Engineer: Here are the two sequences, with residues numbered straight along each chain as shown.
Target, a nucleotidyltransferase domain-containing protein from Actinomycetes: MTIKHVDQARRLARDRFPDALAVVLAGSTATGRATARSDLDIAALVEDGGETGRETIRFEDRVVELFVHTRAGLVELFAADVAARRAVLQSMYATGLVLVDTNGEAGRARALAEADLRKRTPVPV
Starting binder, a nanobody: QVQLVETGGGLVQAGGSLRLSCVASGGISEILAMGWFRQAPGKERDFVAGILWSSGVTYYQDSVKGRFTISRDNAKNTVYLQMNSLKPEDTAVYYCKAVAILEGSGDKPSKVWGRGTLVTVSS

Structure prediction before any mutation:
Amino acid sequence: MTIKHVDQARRLARDRFPDALAVVLAGSTATGRATARSDLDIAALVEDGGETGRETIRFEDRVVELFVHTRAGLVELFAADVAARRAVLQSMYATGLVLVDTNGEAGRARALAEADLRKRTPVPV
Amino acid sequence: QVQLVETGGGLVQAGGSLRLSCVASGGISEILAMGWFRQAPGKERDFVAGILWSSGVTYYQDSVKGRFTISRDNAKNTVYLQMNSLKPEDTAVYYCKAVAILEGSGDKPSKVWGRGTLVTVSS
Repeated sequence: MTIKHVDQARRLARDRFPDALAVVLAGSTATGRATARSDLDIAALVEDGGETGRETIRFEDRVVELFVHTRAGLVELFAADVAARRAVLQSMYATGLVLVDTNGEAGRARALAEADLRKRTPVPV
Repeated sequence: QVQLVETGGGLVQAGGSLRLSCVASGGISEILAMGWFRQAPGKERDFVAGILWSSGVTYYQDSVKGRFTISRDNAKNTVYLQMNSLKPEDTAVYYCKAVAILEGSGDKPSKVWGRGTLVTVSS
């Protein structure tokens, strides 16, 4: 990730997610083929009752992939990713650059992701 | 066929403690996560706490952190919620939820709810 990408992501976080509990900017290694066509990959943790979903937007001539979820969604999406043999959201929180951290929420989301990734060893062949 | 049954609800004075249990049974190939939600009258069902089944990692709503503890017993397919320092605003129907792969589902996770247990905290 470049300094220009980080600056753009911080502006996006302020513009689109002023009230988010956490916002992280992920590298392409964390998201892989799931976001192969985007320049910036953003995970945002919002309060319960907030708008959630996955969407693609344009911001400052960049293609941005947004992953927006609640606390309940964080647990459920992590669980569902294991069933699909994926770890996209876990990798985003574990390795991403924290742009917004309200009351330590980003740290807690990262800790959950890191612990889940560490303990979810693939079955040996 | 899949069934989540909550127990342990009841009436307790403010400052008191209560322990909820939820047993998952029937056609389950694998539990992926379990958690607790609560619904006060006229309100939406809110997340309280969750546990990822294999890793044992826990996650809490801020309003209950430090007061509530989620835990599990893998052998019994049971999740627990220890609720300490209870406040009147904790009064709600508490629902257990599971994310599980059911027999015959082809590895697609299903979300299953319990019927709920009432917790009333009096002042």
What does the nanobody face on the target?

Analyst: Mostly a helical surface. Its greasy centre is formed by target residues L74, V75, F78, A79, A80, A83, L112 and A115. Around that lie charged target residues: R71, E76, E105, R108, D116 and K119, with D48 on a nearby loop. Nothing here comes from the lab: the structures are predicted, and each effect is called from a structure prediction model's own score for the interface.

Engineer: And which binder residues meet that surface at the start?

Analyst: In CDR1, L32 packs against A79. In CDR2, L52 covers V75, F78, A79 and D116, V57 sits on L112 and A115, Y59 reaches both the greasy centre and the charged edge, and S55 meets K119. In CDR3, K97 and K111 both form salt bridges with E76, while V99 and P109 add packing. Framework residues contribute too: F37 and F47 pack near R71 and A72, Q61 hydrogen-bonds to R71, and D62 pairs with R108.

Engineer: Take Y59 first. The variant is Y59R, putting a long, positively charged side chain in the middle of CDR2's contact area. What happens?

Analyst: It is predicted to be deleterious, so the starting design remains the working design. Y59 packs on R71, L74, V75, R108 and L112 and hydrogen-bonds to E105. With arginine there, the model finds no reliable placement, so no new contacts can be read. A likely reason is charge: the arginine would arrive beside two target arginines, R71 and R108.

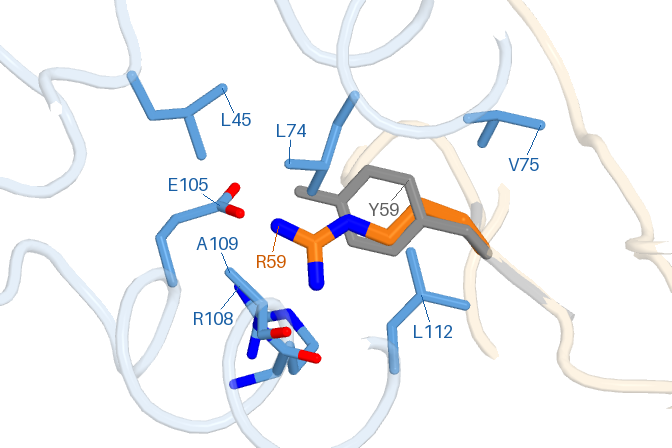
Close-up of Y59R laid onto the earlier design's pose, with the old side chain gray, the new one orange and target residues L45, L74, V75, E105, R108, A109 and L112 blue. Each close-up shows one of several predicted models, with close polar atoms joined by dashes; the discussion ignores those that don't recur across predictions.

Engineer: The next variant makes three changes together: S55A and Y59D in CDR2, and P109G in CDR3. How does it compare?

Analyst: The modelled interface deteriorates, and the working design stays as it is. Before the changes, S55 makes a backbone hydrogen bond to K119 and packs on it, Y59 has the contacts just described, and P109 packs on A80 and A83. Afterwards the pose is too uncertain to say what replaces them. Aspartate is small and charged, so it probably cannot replace tyrosine's packing on L74, V75 and L112, but the three changes are not separated and the blame can't be assigned.

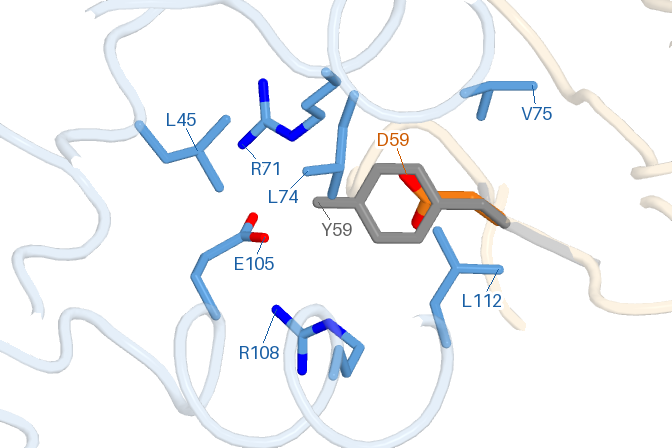
Close-up of Y59D laid onto the earlier design's pose, with target residues L45, R71, L74, V75, E105, R108 and L112.

Engineer: Now E30K in CDR1, which swaps a negative charge for a positive one. Does it touch the target?

Analyst: It is predicted to be beneficial, and K30 is carried forward in the working design. Neither the old glutamate nor the new lysine holds a steady contact with the target, so the contacts don't explain the gain. An indirect effect is possible, but nothing in the model identifies one.

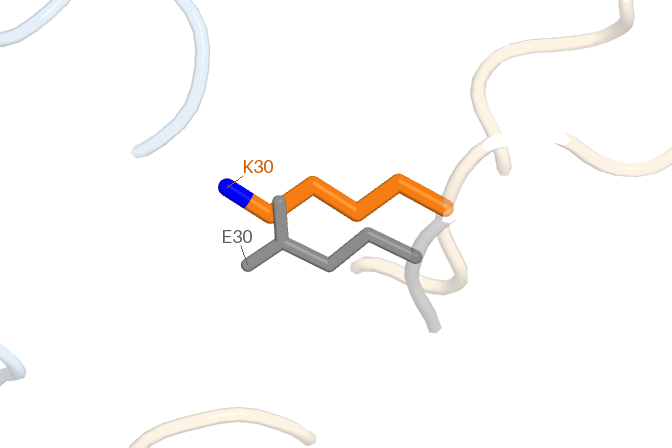
Close-up of E30K, where no target residue is close enough to be drawn.

Engineer: With K30 in place, Y59R can be tried again. Does the new background change the answer?

Analyst: No, Y59R is predicted to be strongly damaging here, and the working design keeps Y59. In this background Y59 packs on R71, L74, V75 and L112 and still hydrogen-bonds to E105. The arginine again leaves the model without a dependable pose. The same inference holds: a positive charge is a poor replacement for an aromatic ring next to R71 and a greasy patch.

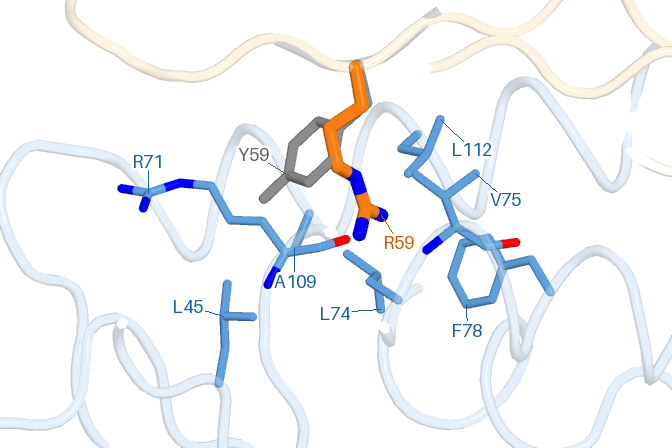
Close-up of Y59R laid onto the earlier design's pose, with target residues L45, R71, L74, V75, F78, A109 and L112.

Engineer: Next come three CDR2 changes at once: L52F, S54D and S55L. Two of them add bulk and one adds a negative charge. What is the call?

Analyst: The modelled interface deteriorates badly, and none of the three is kept. L52 had been packing on V75, F78, A79 and D116. S55 had a hydrogen bond to D116 and packing on K119, while S54 had no steady contact. The variant's pose can't be trusted, so its contacts are unknown. Leucine at 55 has no polar group to restore the bond to D116, which may contribute, but no single change can be singled out.

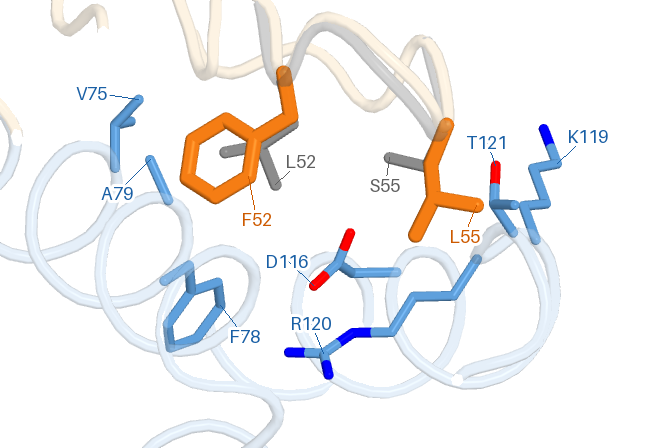
Close-up of L52F and S55L laid onto the earlier design's pose, with target residues V75, F78, A79, D116, K119, R120 and T121.

Engineer: On to CDR3, with K97E. That reverses the charge at a residue facing E76. How does it fare?

Analyst: It is predicted to be highly deleterious, so K97 stays. The lysine forms a salt bridge with the target's E76. A glutamate would set negative against negative, and that probable repulsion fits the loss of any confident placement.

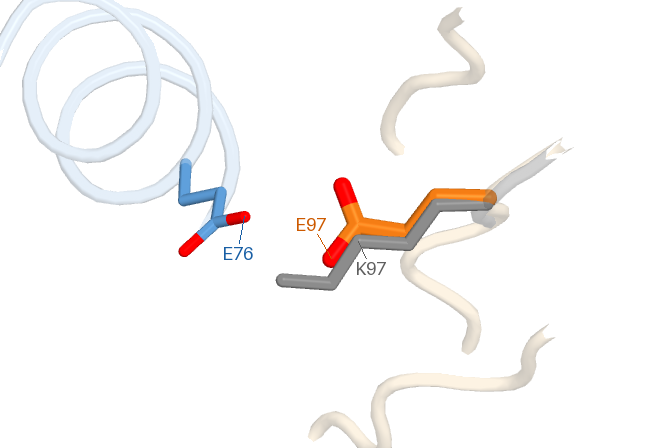
Close-up of K97E laid onto the earlier design's pose, with target residue E76.

Engineer: L52M is a milder change in CDR2, greasy for greasy. Can the site tell the difference?

Analyst: It seems so: L52M is predicted to be deleterious, and L52 remains. This time the pose holds. M52 still packs on F78, A79 and D116 but loses V75. Elsewhere, V99 gains packing on A79 while L32 loses A83. The likeliest reading is that methionine, being a different shape, covers the patch less well than leucine.

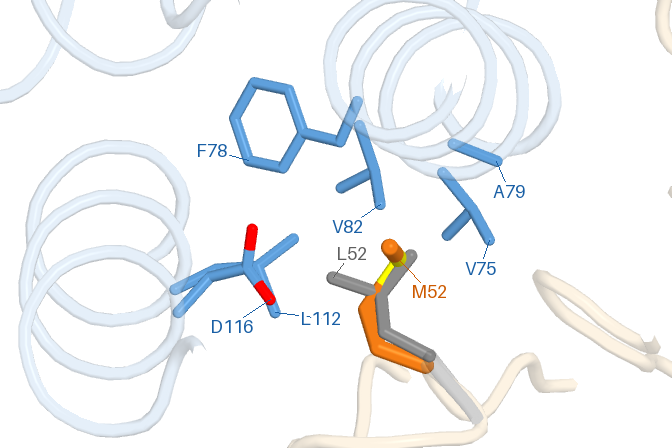
Close-up of L52M, with target residues V75, F78, A79, V82, L112 and D116.

Engineer: K111Y, in CDR3, replaces the other lysine that meets E76 with an aromatic residue. What does the prediction say?

Analyst: It is predicted to be severely damaging, and the working design keeps K111. That lysine packs on E76 and forms a salt bridge with it. Tyrosine carries no positive charge, so it cannot make that salt bridge, and the model loses confidence in the whole arrangement.

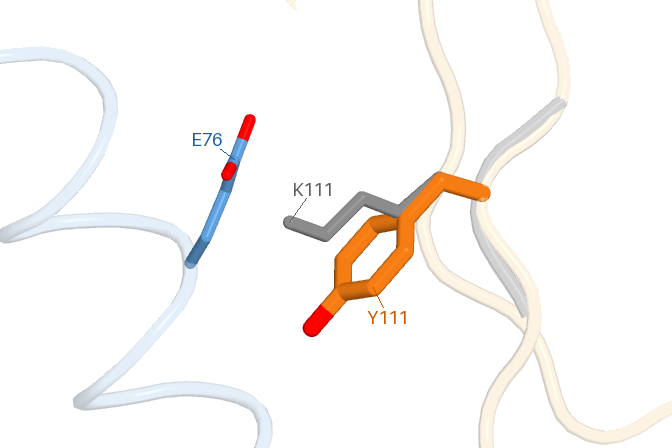
Close-up of K111Y laid onto the earlier design's pose, with target residue E76.

Engineer: S55R puts a large, positive side chain where a small serine sits in CDR2, near both D116 and K119. Which neighbour matters more?

Analyst: The variant is predicted to be strongly deleterious, so S55 stays. Serine hydrogen-bonds to D116 and packs on K119. An arginine might have been drawn to D116, yet no reliable pose emerges. Its bulk and its like charge beside K119 are plausible causes, though the prediction doesn't separate them.

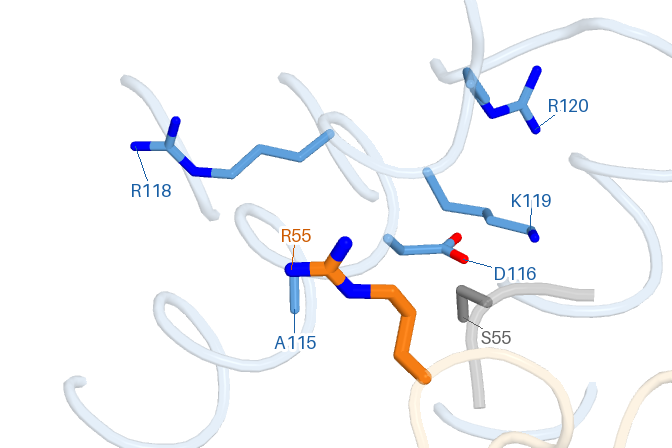
Close-up of S55R, with target residues A115, D116, R118, K119 and R120.

Engineer: Back to position 59, this time with Y59M: flexible, greasy and uncharged. Where does it land?

Analyst: It is predicted to be neutral, and the working design keeps Y59. M59 holds on to R71, V75 and L112 but gives up L74 and the hydrogen bond to E105. K65 gains packing on R108, while L32 loses A83 and S55 loses its hydrogen bond to D116. An uncharged, greasy side chain probably suits this patch well enough to offset some of what is lost.

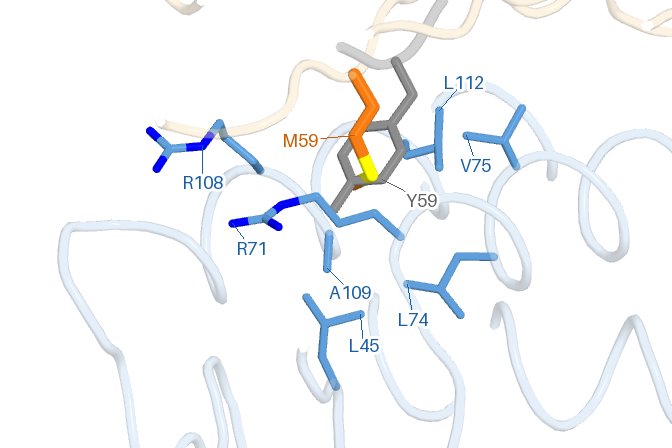
Close-up of Y59M, with target residues L45, R71, L74, V75, R108, A109 and L112.

Engineer: The next variant combines S29K in CDR1, L52I in CDR2 and S110V in CDR3. What comes of the set?

Analyst: Taken together they are predicted to be tolerated, with no real shift either way, so the working design is unchanged. Positions 29 and 110 have no steady target contact before or after. I52 keeps F78, A79 and D116 but drops V75, the same loss seen with methionine. Isoleucine is still a greasy side chain of similar size, which may be why the packing largely survives, but the other two changes could be masking a cost.

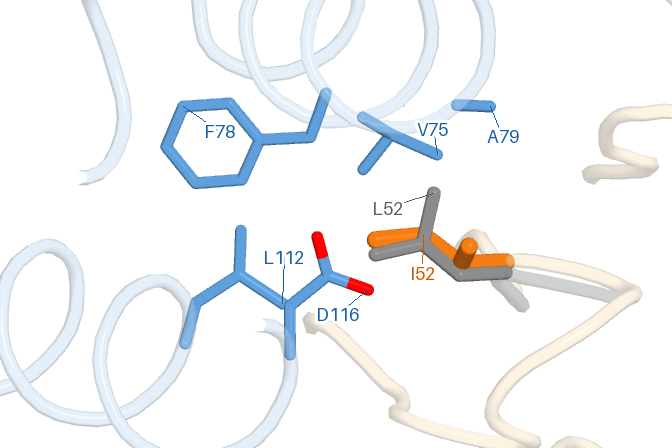
Close-up of L52I, with target residues V75, F78, A79, L112 and D116.

Engineer: L32M in CDR1 is another greasy-for-greasy swap. Does it behave like the one at 52?

Analyst: The drop is larger: L32M is predicted to be highly damaging, and L32 stays. In the working design the leucine packs on A83. With methionine, the model has no firm placement to offer. One lost contact with an alanine doesn't account for so large an effect, and the contacts give no better explanation.

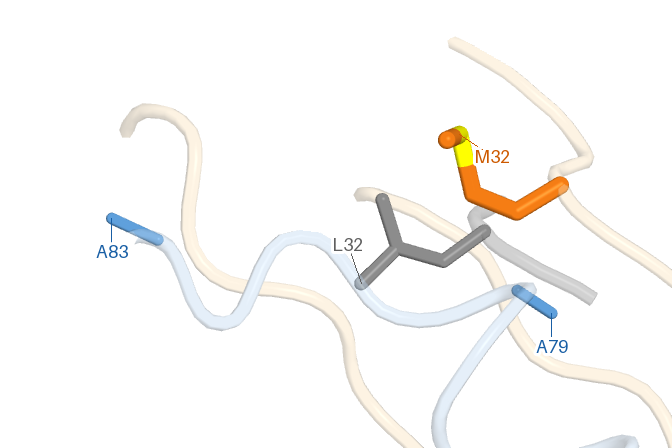
Close-up of L32M, with target residues A79 and A83.

Engineer: Now L32R in CDR1 together with S55N and V57L in CDR2. How does that trio do?

Analyst: The modelled interface deteriorates sharply, and all three changes are dropped. L32 had packed on A83, S55 had bonded to D116 and packed on K119, and V57 had packed on L112 and A115. None of the replacements can be placed with confidence. A charged arginine against A83 looks like a poor match, but that is a suspicion, since the variant doesn't test it alone.

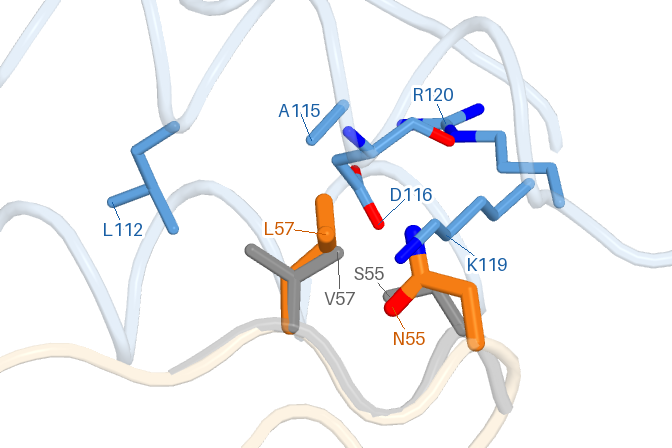
Close-up of V57L and S55N laid onto the earlier design's pose, with target residues L112, A115, D116, K119 and R120.

Engineer: Another set of three: L32F in CDR1, S54Q in CDR2 and D107S in CDR3. Only the first of those positions has a steady contact, so what follows?

Analyst: This set is predicted to be severely deleterious, and the working design stands. L32's packing on A83 is the only steady contact directly at stake, and the new pose is unreliable. Phenylalanine is larger than leucine and may crowd the spot. Still, S54Q and D107S came with it, so the cause stays open.

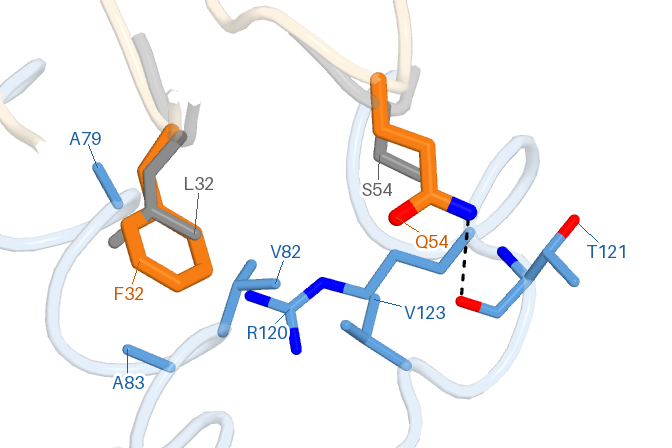
Close-up of L32F and S54Q, with target residues A79, V82, A83, R120, T121 and V123.

Engineer: A33Y fills a small CDR1 position with a big aromatic ring. Is there room?

Analyst: Apparently not: A33Y is predicted to be strongly damaging, and A33 remains. The alanine only grazes V75 and A79, so little direct contact is at risk. The size of the new ring so close to the target's helix is the probable problem, and the model can't settle on a pose.

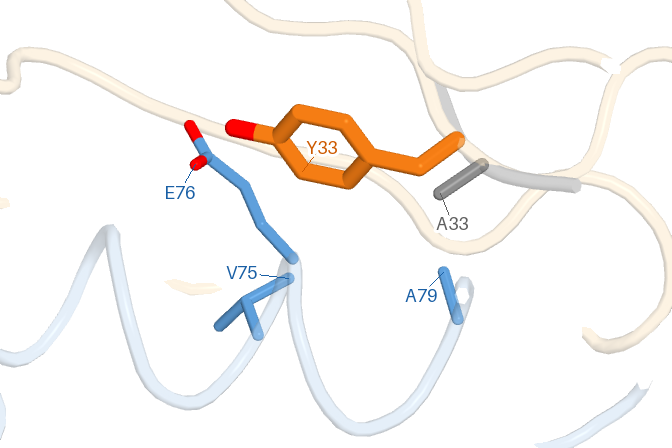
Close-up of A33Y, with target residues V75, E76 and A79.

Engineer: Y59F keeps the ring at 59 and removes only the hydroxyl. What does that isolate?

Analyst: Less than one would hope. Y59F is predicted to be deleterious, so Y59 is retained. F59 packs on L74, V75, F78 and L112 but loses R71 and the hydrogen bond to E105, and L32 loses A83. Losing the polar group may hurt, yet methionine lacks that bond too and came out neutral, so the bond can't be the whole story.

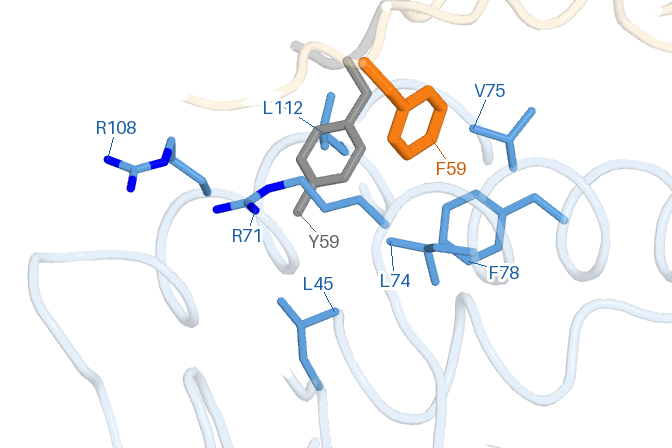
Close-up of Y59F, with target residues L45, R71, L74, V75, F78, R108 and L112.

Engineer: Y59I goes further, with no ring and no hydroxyl. Where does that leave the position?

Analyst: Y59I is predicted to be advantageous, and I59 enters the working design alongside K30. I59 keeps all four packing partners, R71, L74, V75 and L112, and gives up the bond to E105. Q61 gains a hydrogen bond to D48, but D62 loses its salt bridge with R108 and V99 loses E76. The retained greasy packing probably helps, though this mix of gains and losses doesn't clearly explain the improvement.

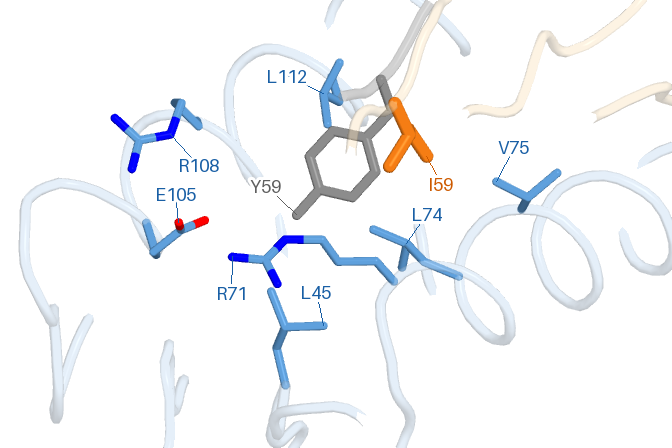
Close-up of Y59I, with target residues L45, R71, L74, V75, E105, R108 and L112.

Engineer: The next variant changes V57L and I59Y in CDR2 and V99F in CDR3. It puts the original tyrosine back at 59 and enlarges two greasy side chains. What is the outcome?

Analyst: The modelled interface improves greatly, and all three changes are carried forward. L57 keeps L112, A115 and D116 and adds K119. Y59 packs on R71, L74, R108, A109 and L112 and regains the hydrogen bond to E105. F99 trades A79 for E76 and A80. Around them, D62 recovers its salt bridge with R108, K65 packs on R108, and F47 gains a backbone hydrogen bond to D48. The costs are L52's packing on D116 and S55's contacts with that same residue. Larger greasy side chains probably cover more of the surface, but the three changes came together, so none earns the credit alone.

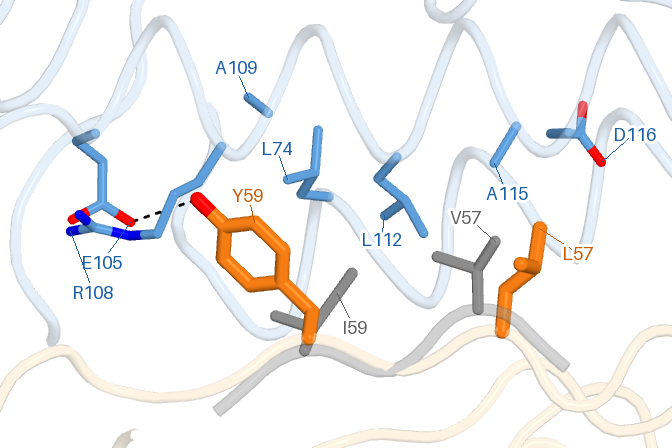
Close-up of I59Y and V57L, with target residues L74, E105, R108, A109, L112, A115 and D116.

Engineer: So which design comes out on top overall?

Analyst: That last variant, which is predicted to be far better than the start. It differs from the starting nanobody by E30K, V57L and V99F, with Y59 as it was originally.
Final design: QVQLVETGGGLVQAGGSLRLSCVASGGISKILAMGWFRQAPGKERDFVAGILWSSGLTYYQDSVKGRFTISRDNAKNTVYLQMNSLKPEDTAVYYCKAFAILEGSGDKPSKVWGRGTLVTVSS

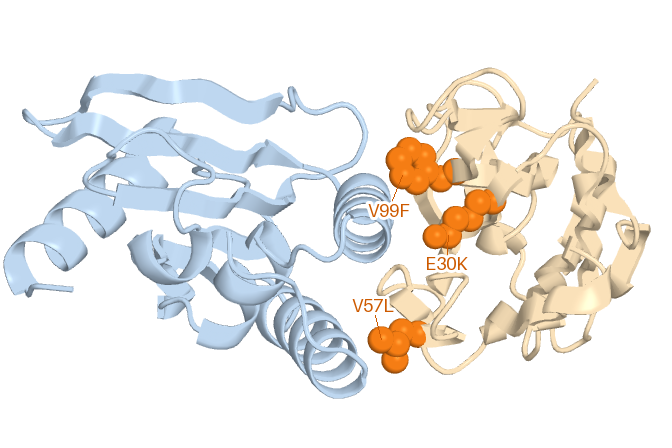
The whole final complex, with the target pale blue, the binder pale orange and the side chains that differ from the start shown as orange spheres.

Engineer: What does this target want from a binder, then?

Analyst: The predictions favor a greasy CDR2 centre framed by well-placed charges. At 52, leucine is the safest choice: methionine scores worse, isoleucine is tolerated in company, and phenylalanine appears only in a failing set. At 57, a greasy residue fits L112 and A115. Leucine there belongs to both a failing set and the best design, so its value depends on its company or is still unsettled.

Engineer: And position 59, which saw the most changes?

Analyst: It needs a sizeable, uncharged side chain. Tyrosine serves in the final design, isoleucine helped in an earlier background, methionine was neutral and phenylalanine was worse. Arginine failed twice, and aspartate failed in a set, so charge looks unwise there.

Engineer: What about the other loops?

Analyst: In CDR3, keep lysines at 97 and 111 to face E76: reversing the charge at one or removing it at the other is predicted to be very costly. A greasy residue suits 99, with phenylalanine promising but never tested alone. In CDR1, keep leucine at 32 and a small residue at 33. Lysine at 30 is favored, for reasons the contacts don't show. At 55, stay with serine; arginine is clearly disfavored, while alanine, leucine and asparagine were seen only in failing sets.

Engineer: And the framework?

Analyst: F37, F47, Q61, D62 and K65 touch the target in the final model, with D62 pairing with R108. None of them was varied, so preserving them is a sensible precaution, not a tested rule. The main things to avoid are positive charge near R71 or K119, negative charge facing E76, and extra bulk where CDR1 runs close to the helix.